The target is a VbhA family antitoxin protein from Actinomycetes, or possibly one domain of it: MTGMQLEERWPDLFEGLDEGQRDRIIEACADNWHEGWEPNREDLAFLVMRVRGQITTQEYLHRILKRAGVDAVAAHV

The starting design is an 89-residue minibinder: SKKEERREEIRESAMYIAKAIAKGNPETEEIVFDFFVKIGETITEEEFLKIQEEFIKKYSNKILSKKKIIYLSNQLRTLFQPRKLAELN

Backbone model:
């Protein structure tokens, strides 16, 4: 049990996940929460997309860098 | 092997983050790269927290704010430790 209530707050993000995927996401978020992360839909959605294989690792990293306020301007060649 | 593939993915991820943060500064790039490689390679939560604390102490508000360091390092560790807690339970 956690105080985050992720599935109750955003049940649509958990639709179609198998039990292992769901548990992995909840445990990962619990770790972040204990380190001061505020639960939010946007971060959870990016994690879910990566777990489901809908985005690549690089795409996930781009999004979390943007969320952290690091201007990850793609290096223009 | 799967262990070597994971290590290479950690390094690639760490370099991607380091380049985004360093913006062409090679000294900063190396510092950030080494940090995120260590973060991705951590086995225990205790080891992770120690590495994170040391980096915050030395580089908070010089390279990144404390909040950004915590957020990015937690998210990277989450990516490479997806089943650690489940496997230990």
């Amino acid at each position: 049990m956690t105080g985050m209530q992720l599935e109750e707050r955003w049940p649509d993000l958990f639709e179609g996940l198998d039990e292992g995927q769901r548990d992995r996401i909840i445990e990962a978020c619990a770790d972040n929460w204990h380190e001061g992360w505020e639960p939010n839909r946007e971060d959870l959605a990016f994690l879910v997309m990566r777990v489901r294989g809908q985005i690549t690792t690089q795409e996930y990293l781009h999004r979390i860098l943007k969320r952290a306020g690091v201007d990850a301007v793609a290096a223009h060649v | 092997s799967k262990k070597e593939e994971r290590r290479e993915e950690i390094r690639e991820s760490a370099m991607y983050i380091a380049k985004a943060i360093a913006k062409g500064n090679p000294e900063t790039e190396e510092i950030v790269f080494d940090f995120f490689v260590k973060i991705g390679e951590t086995i225990t939560e205790e080891e992770f927290l120690k590495i994170q604390e040391e980096f915050i102490k030395k580089y908070s508000n010089k390279i990144l704010s404390k909040k950004k360091i915590i957020y990015l390092s937690n998210q990277l560790r989450t990516l490479f430790q997806p089943r650690k807690l489940a496997e230990l339970n």

The site is mostly helical. On the target, one stretch runs from R24 to N32 and leads into a loop carrying H34 and W37. Another includes D43, L47 and R50, and a third presents Y60, L61, I64, L65 and A68. The starting binder meets this surface mainly through helices 1 and 4. Every structure and binding effect below is computed, and however plausible, none has been measured.

## Step 1: A20I

Problem: What does A20I, in binder helix 1, do to the starting design?

Solution: Predicted affinity is essentially unchanged. Isoleucine rests against target L65 just as alanine does, so the extra bulk appears to buy little. The starting design remains the current lead.

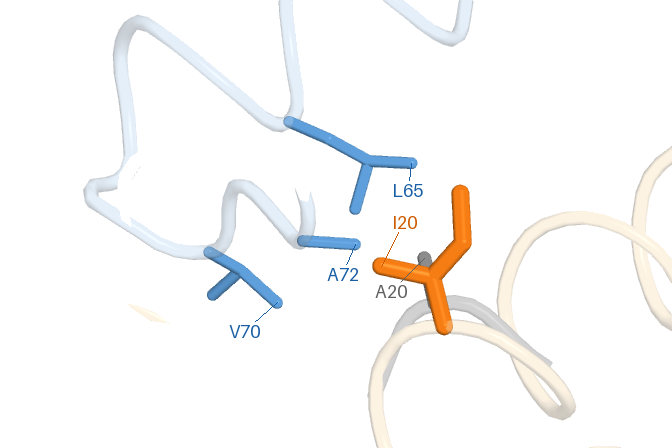
A20I beside target L65, V70 and A72, with the old side chain gray, the new one orange and target residues blue. Dashes in these pictures mark polar contacts in a single prediction; the discussion ignores those that don't recur across predictions.

## Step 2: T78I

Problem: How does the binder respond to T78I in helix 4?

Solution: The mutation is predicted to improve binding. Threonine touches target A28 and L47 and hydrogen-bonds to N32. Isoleucine gives up that bond but stays against these residues and also reaches C29 and W37. In this largely nonpolar spot, fuller packing seems worth more than a hydroxyl. T78I enters the current lead.

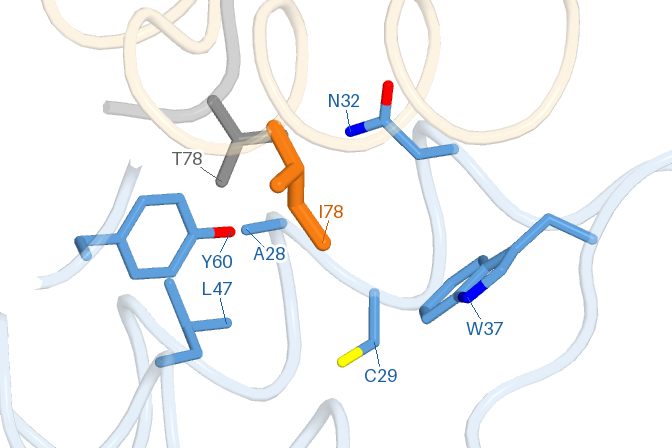
T78I among target A28, C29, N32, W37 and L47.

## Step 3: Q52H

Problem: What follows from Q52H in binder helix 3?

Solution: Predicted affinity decreases. Glutamine only grazes target H34, and histidine finds no lasting partner. Elsewhere, salt bridges form to target R50 and D31 while contacts with V70 and D71 disappear. These scattered changes do not clearly explain the result. Q52 stays.

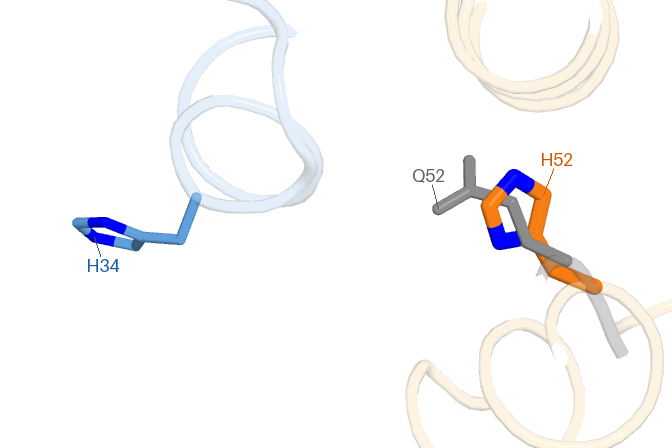
Q52H near target H34.

## Step 4: Q75M and Q81Y

Problem: Q75M and Q81Y both alter binder helix 4. What is their joint effect?

Solution: Predicted affinity is higher. M75 loses glutamine's side-chain hydrogen bonds to target W37 and Y60, but lies against W37, D43, Y60 and I64 and keeps the backbone bond to Y60. Flexible, nonpolar methionine plausibly suits these aromatic neighbors. Y81 trades a hydrogen bond to target D31 for broader contact across E27, A28 and D31. Either mutation could be responsible, and both join the current lead.

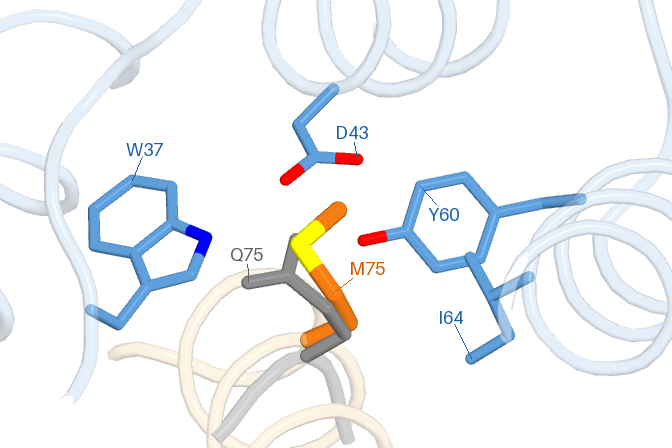
Q75M with target W37, D43, Y60 and I64.

## Step 5: L49R and L79I

Problem: How does the design fare with L49R in helix 3 and L79I in helix 4?

Solution: The pair is predicted to impair binding. R49 exchanges leucine's contact with target H34 for a salt bridge to D31, while I79 still meets target R50 and Y60. However, the binder settles differently, and its Y71 and N74 lose hydrogen bonds to target R67 and H34. The new bridge may not repay that rearrangement. Both leucines stay.

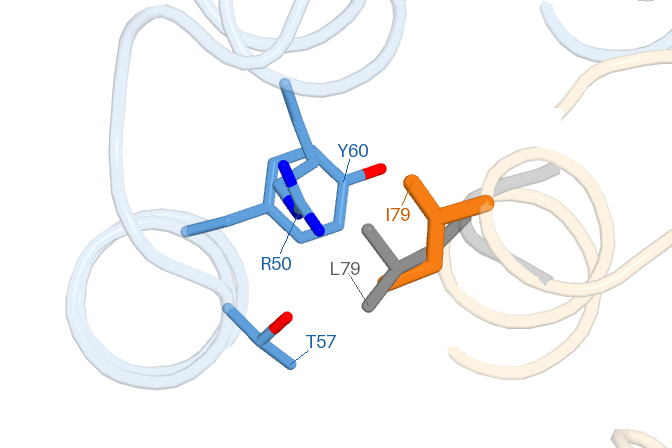
L79I near target R50, T57 and Y60, with the previous binder superimposed on the variant's pose.

## Step 6: E9Q and Y81W

Problem: What happens when E9Q in binder helix 1 accompanies Y81W?

Solution: Predicted affinity is much lower. Q9 loses glutamate's hydrogen bond to target T57. W81 only brushes target E27 and D31, whereas tyrosine lies against both of them and A28. The larger ring may fit this helix surface poorly, though its effect cannot be separated from that of E9Q. Neither is kept.

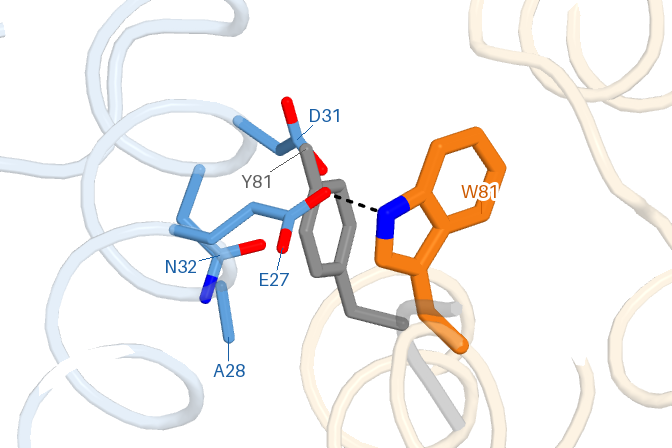
Y81W beside target E27, A28, D31 and N32.

## Step 7: L79P

Problem: What is the effect of L79P alone?

Solution: It is predicted to be very harmful. Leucine spans target R50 and Y60, but proline reaches only Y60. Nearby, binder R77 loses its salt bridge to target D31, and N74 its hydrogen bond to H34. Proline lacks the backbone NH a helix needs, so it probably disturbs helix 4 as well as reducing the packing. The current lead keeps L79.

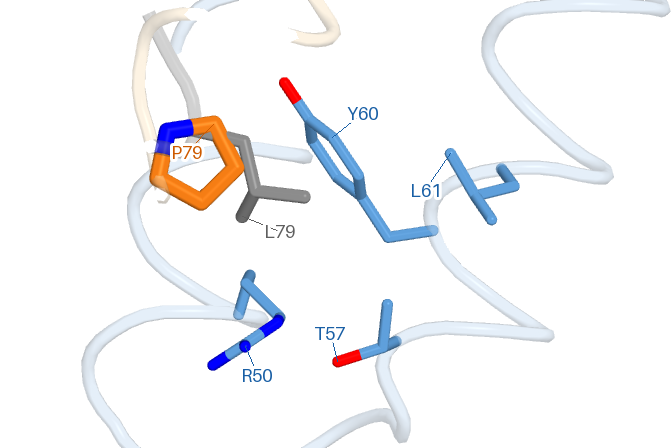
L79P with target R50, T57, Y60 and L61.

## Step 8: Y71F and L72M

Problem: What do the neighboring helix 4 mutations Y71F and L72M do together?

Solution: Predicted affinity decreases sharply. In the current lead, Y71 hydrogen-bonds to target D43 and R67, and L72 nestles against target I64, L65 and A68. The variant cannot be placed reliably on the target, so its contacts are unknown. Phenylalanine lacks tyrosine's hydroxyl and methionine is more flexible than leucine, and either difference might matter. Both mutations are dropped.

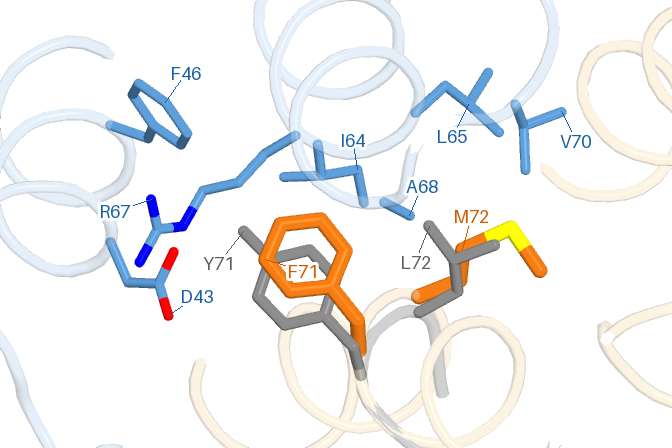
Y71F and L72M near target D43, I64, L65, R67 and A68, with the variant superimposed on the earlier design's pose.

## Step 9: L64Y and L79A

Problem: How does L64Y, in a binder loop, combine with L79A?

Solution: Together they are predicted to impair binding severely. Y64 makes fuller contact with target V70 than leucine does. A79 touches target Y60 and L61, but swaps packing against R50 for a backbone hydrogen bond. The binder moves, and helix 1 loses contacts with target T57, L61 and L65. Shrinking position 79 may permit this movement, although Y64 could also drive it. The current lead stands.

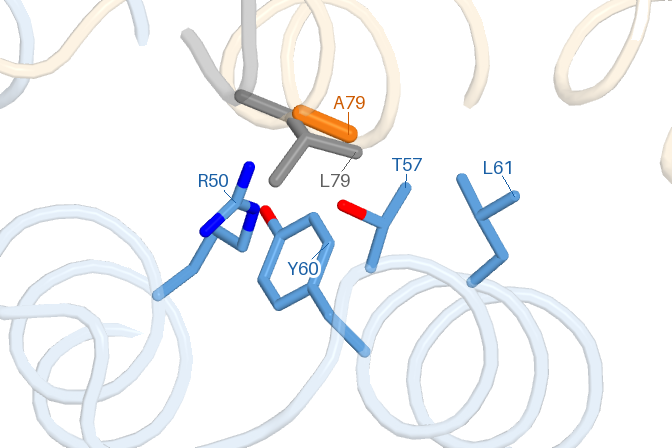
L79A near target R50, Y60 and L61, with the previous binder superimposed on the variant's pose.

## Step 10: L79D and R83Y

Problem: What comes of L79D and R83Y, a turn apart on binder helix 4?

Solution: Predicted affinity is far lower. D79 forms a salt bridge with target R50 and still touches Y60. Y83 loses arginine's faint contact with target R24 and E27, and helix 1 loses contacts with target T57 and L61. Stripping water from a carboxylate is costly, so the bridge may be a poor substitute for leucine's packing, though R83Y could contribute. Neither is carried forward.

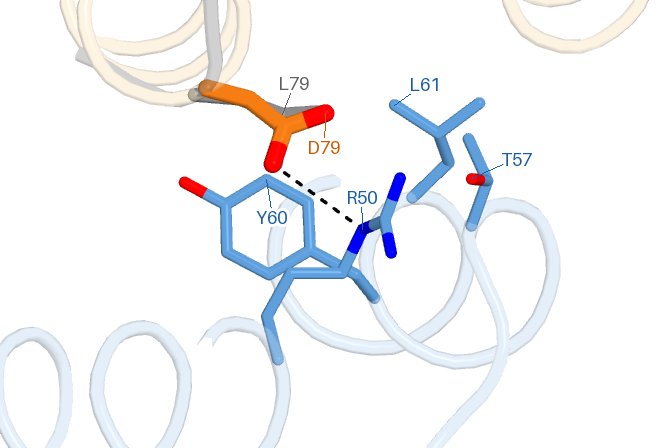
L79D beside target R50, T57, Y60 and L61.

## Step 11: L49G and L79Q

Problem: How does the binder fare with L49G and L79Q?

Solution: This combination is predicted to be harmful. G49 has no side chain to lay against target H34, and binder N74 also loses its hydrogen bond to that histidine. Q79 still contacts target R50 and Y60, but with a more polar surface. Glycine may additionally loosen helix 3, so the cause remains uncertain. The leucines are retained.

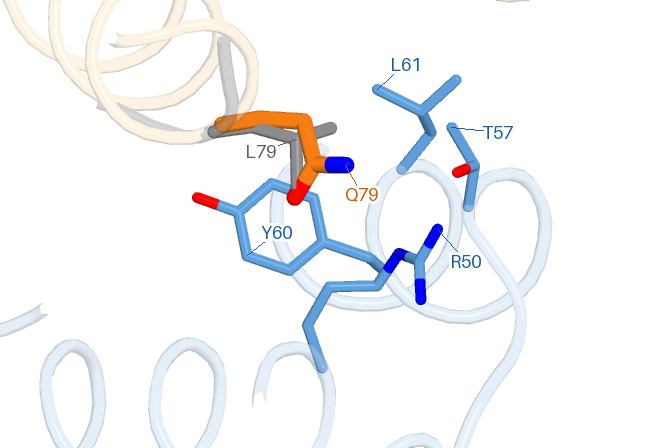
L79Q with target R50, T57, Y60 and L61.

## Step 12: Y81N and R83S

Problem: What results from placing smaller residues in helix 4 with Y81N and R83S?

Solution: Predicted affinity decreases. N81 hydrogen-bonds to target D31 but gives up tyrosine's packing across E27, A28 and D31. S83 gains closer contact with target E27. The result fits a preference for broad contact at position 81, although the pairing leaves that unproven. The current lead is unchanged.

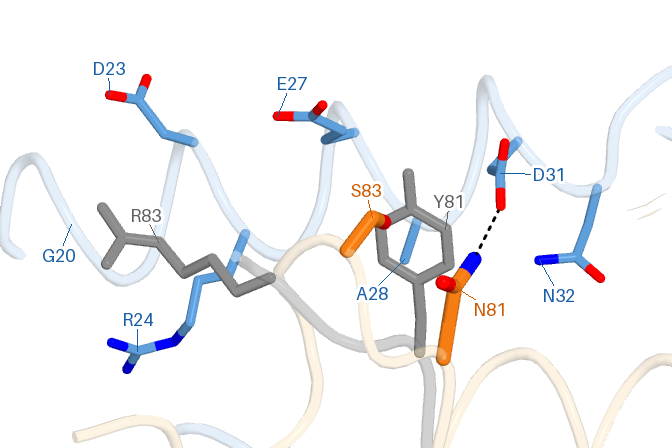
Y81N and R83S near target R24, E27, A28 and D31.

## Step 13: E45K and P82I

Problem: What do E45K in helix 3 and P82I in helix 4 do to the design?

Solution: The pair is predicted to be helpful. E45 holds a negative charge near target D31. Lysine removes that likely repulsion, rests against D31 and hydrogen-bonds to the backbone of target W33. P82 has no lasting target contact in the current lead, whereas isoleucine reaches R24, I25, A28 and V51 and may also steady the helix. Binder L85 and A86 gain contacts with target E27 and R24, respectively. The credit cannot be divided, and both mutations enter the current lead.

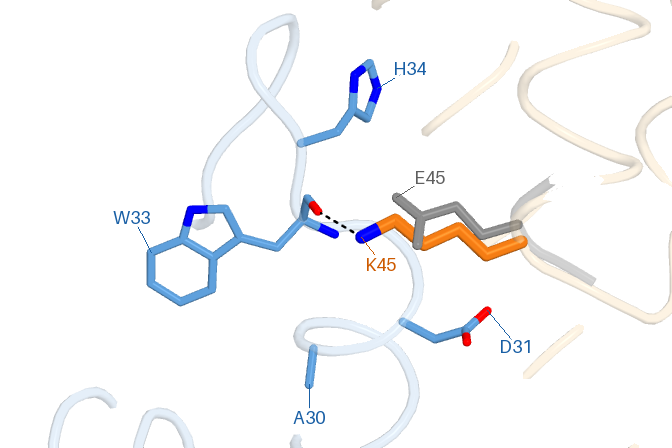
E45K beside target A30, D31, W33 and H34.

## Step 14: A20D

Problem: What happens when A20D puts a charge in binder helix 1?

Solution: The mutation is predicted to be harmless, with no clear benefit. Aspartate keeps contact with target L65, loses A72 and sits near the similarly charged D71. Taken with step 1, this suggests a tolerant position, perhaps because it lies at the interface's edge. A20 stays.

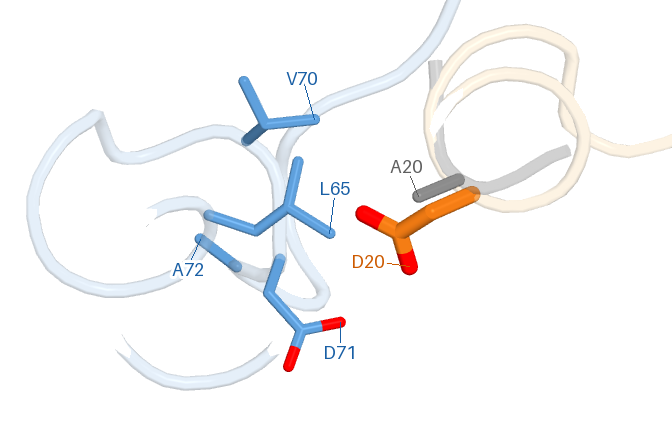
A20D near target L65, V70, D71 and A72.

## Step 15: A20L and M75I

Problem: How does the design respond to A20L together with M75I?

Solution: Predicted affinity is lower. L20 touches target A72 but no longer L65. I75 keeps contact with target W37, D43 and I64, and the backbone bond to Y60, but loses methionine's packing against Y60. Since position 20 tolerates other substitutions, the shorter, branched side chain at 75 is the likelier cause, though it is not tested alone. Neither mutation is adopted.

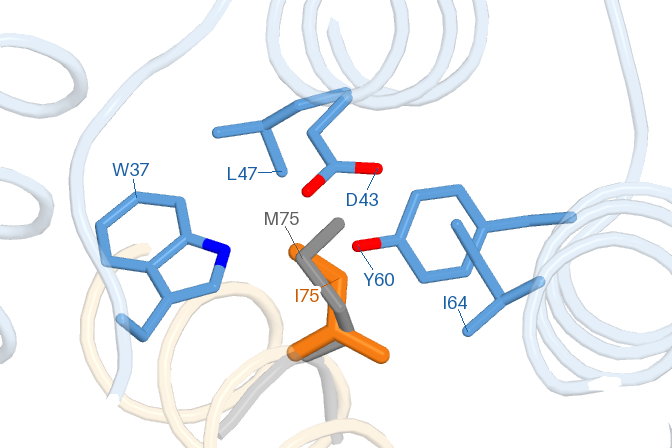
M75I among target W37, D43, L47, Y60 and I64.

## Step 16: K45T and Y71V

Problem: What is the combined effect of K45T and Y71V on the binder?

Solution: They are predicted to impair binding. T45 hydrogen-bonds to target D31 but loses the bond to W33's backbone. V71 merely skims target W37, giving up tyrosine's hydrogen bonds to D43 and R67 and its packing against I64 and A68. That loss looks like the larger cost, although K45T may share in it. The current lead holds.

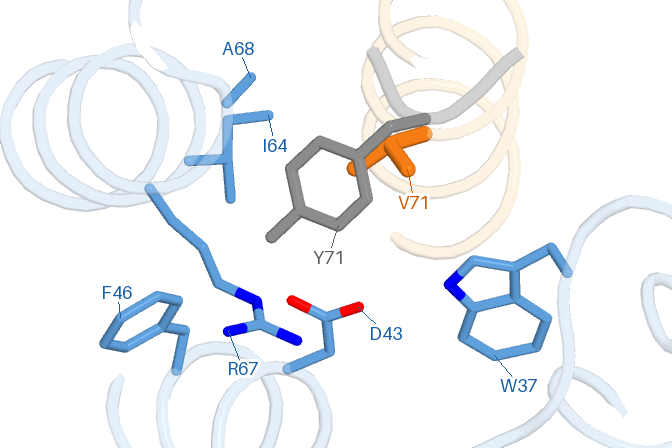
Y71V with target W37, D43, I64, R67 and A68.

## What the predictions favor

The best design comes from step 13 and carries E45K, Q75M, T78I, Q81Y and P82I. Its interface is modelled with confidence, and its predicted affinity is much higher than that of the starting design.

Final sequence: SKKEERREEIRESAMYIAKAIAKGNPETEEIVFDFFVKIGETITKEEFLKIQEEFIKKYSNKILSKKKIIYLSNMLRILFYIRKLAELN

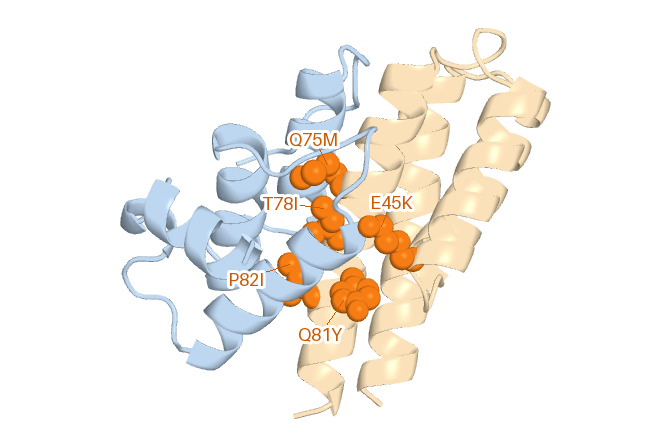
The final complex, with the target pale blue, the binder pale orange and side chains that differ from the start shown as orange spheres.

The predictions favor a binder whose helix 4 presents a largely nonpolar face. Isoleucine at 78, against target W37 and L47, has the clearest support because it is tested alone. Paired mutations point to long, flexible methionine at 75 beside target Y60, tyrosine at 81 across A28 and D31, and isoleucine at 82 against I25 and V51. Leucine suits position 79 beside target R50 and Y60, and every variant replacing it has lower predicted affinity.

Binder Y71 appears valuable for combining a ring with hydrogen bonds to target D43 and R67, while L72 covers I64, L65 and A68. Lysine at binder position 45 suits the acidic surroundings of target D31. Helix 1 adds contact with target L61 and L65, and its position 20 accepts varied side chains.

The predictions argue against proline at 79 and histidine at 52. More tentatively, they discourage an acid at 45, losing the tyrosine at 71, and trading close nonpolar packing for a new salt bridge or hydrogen bond.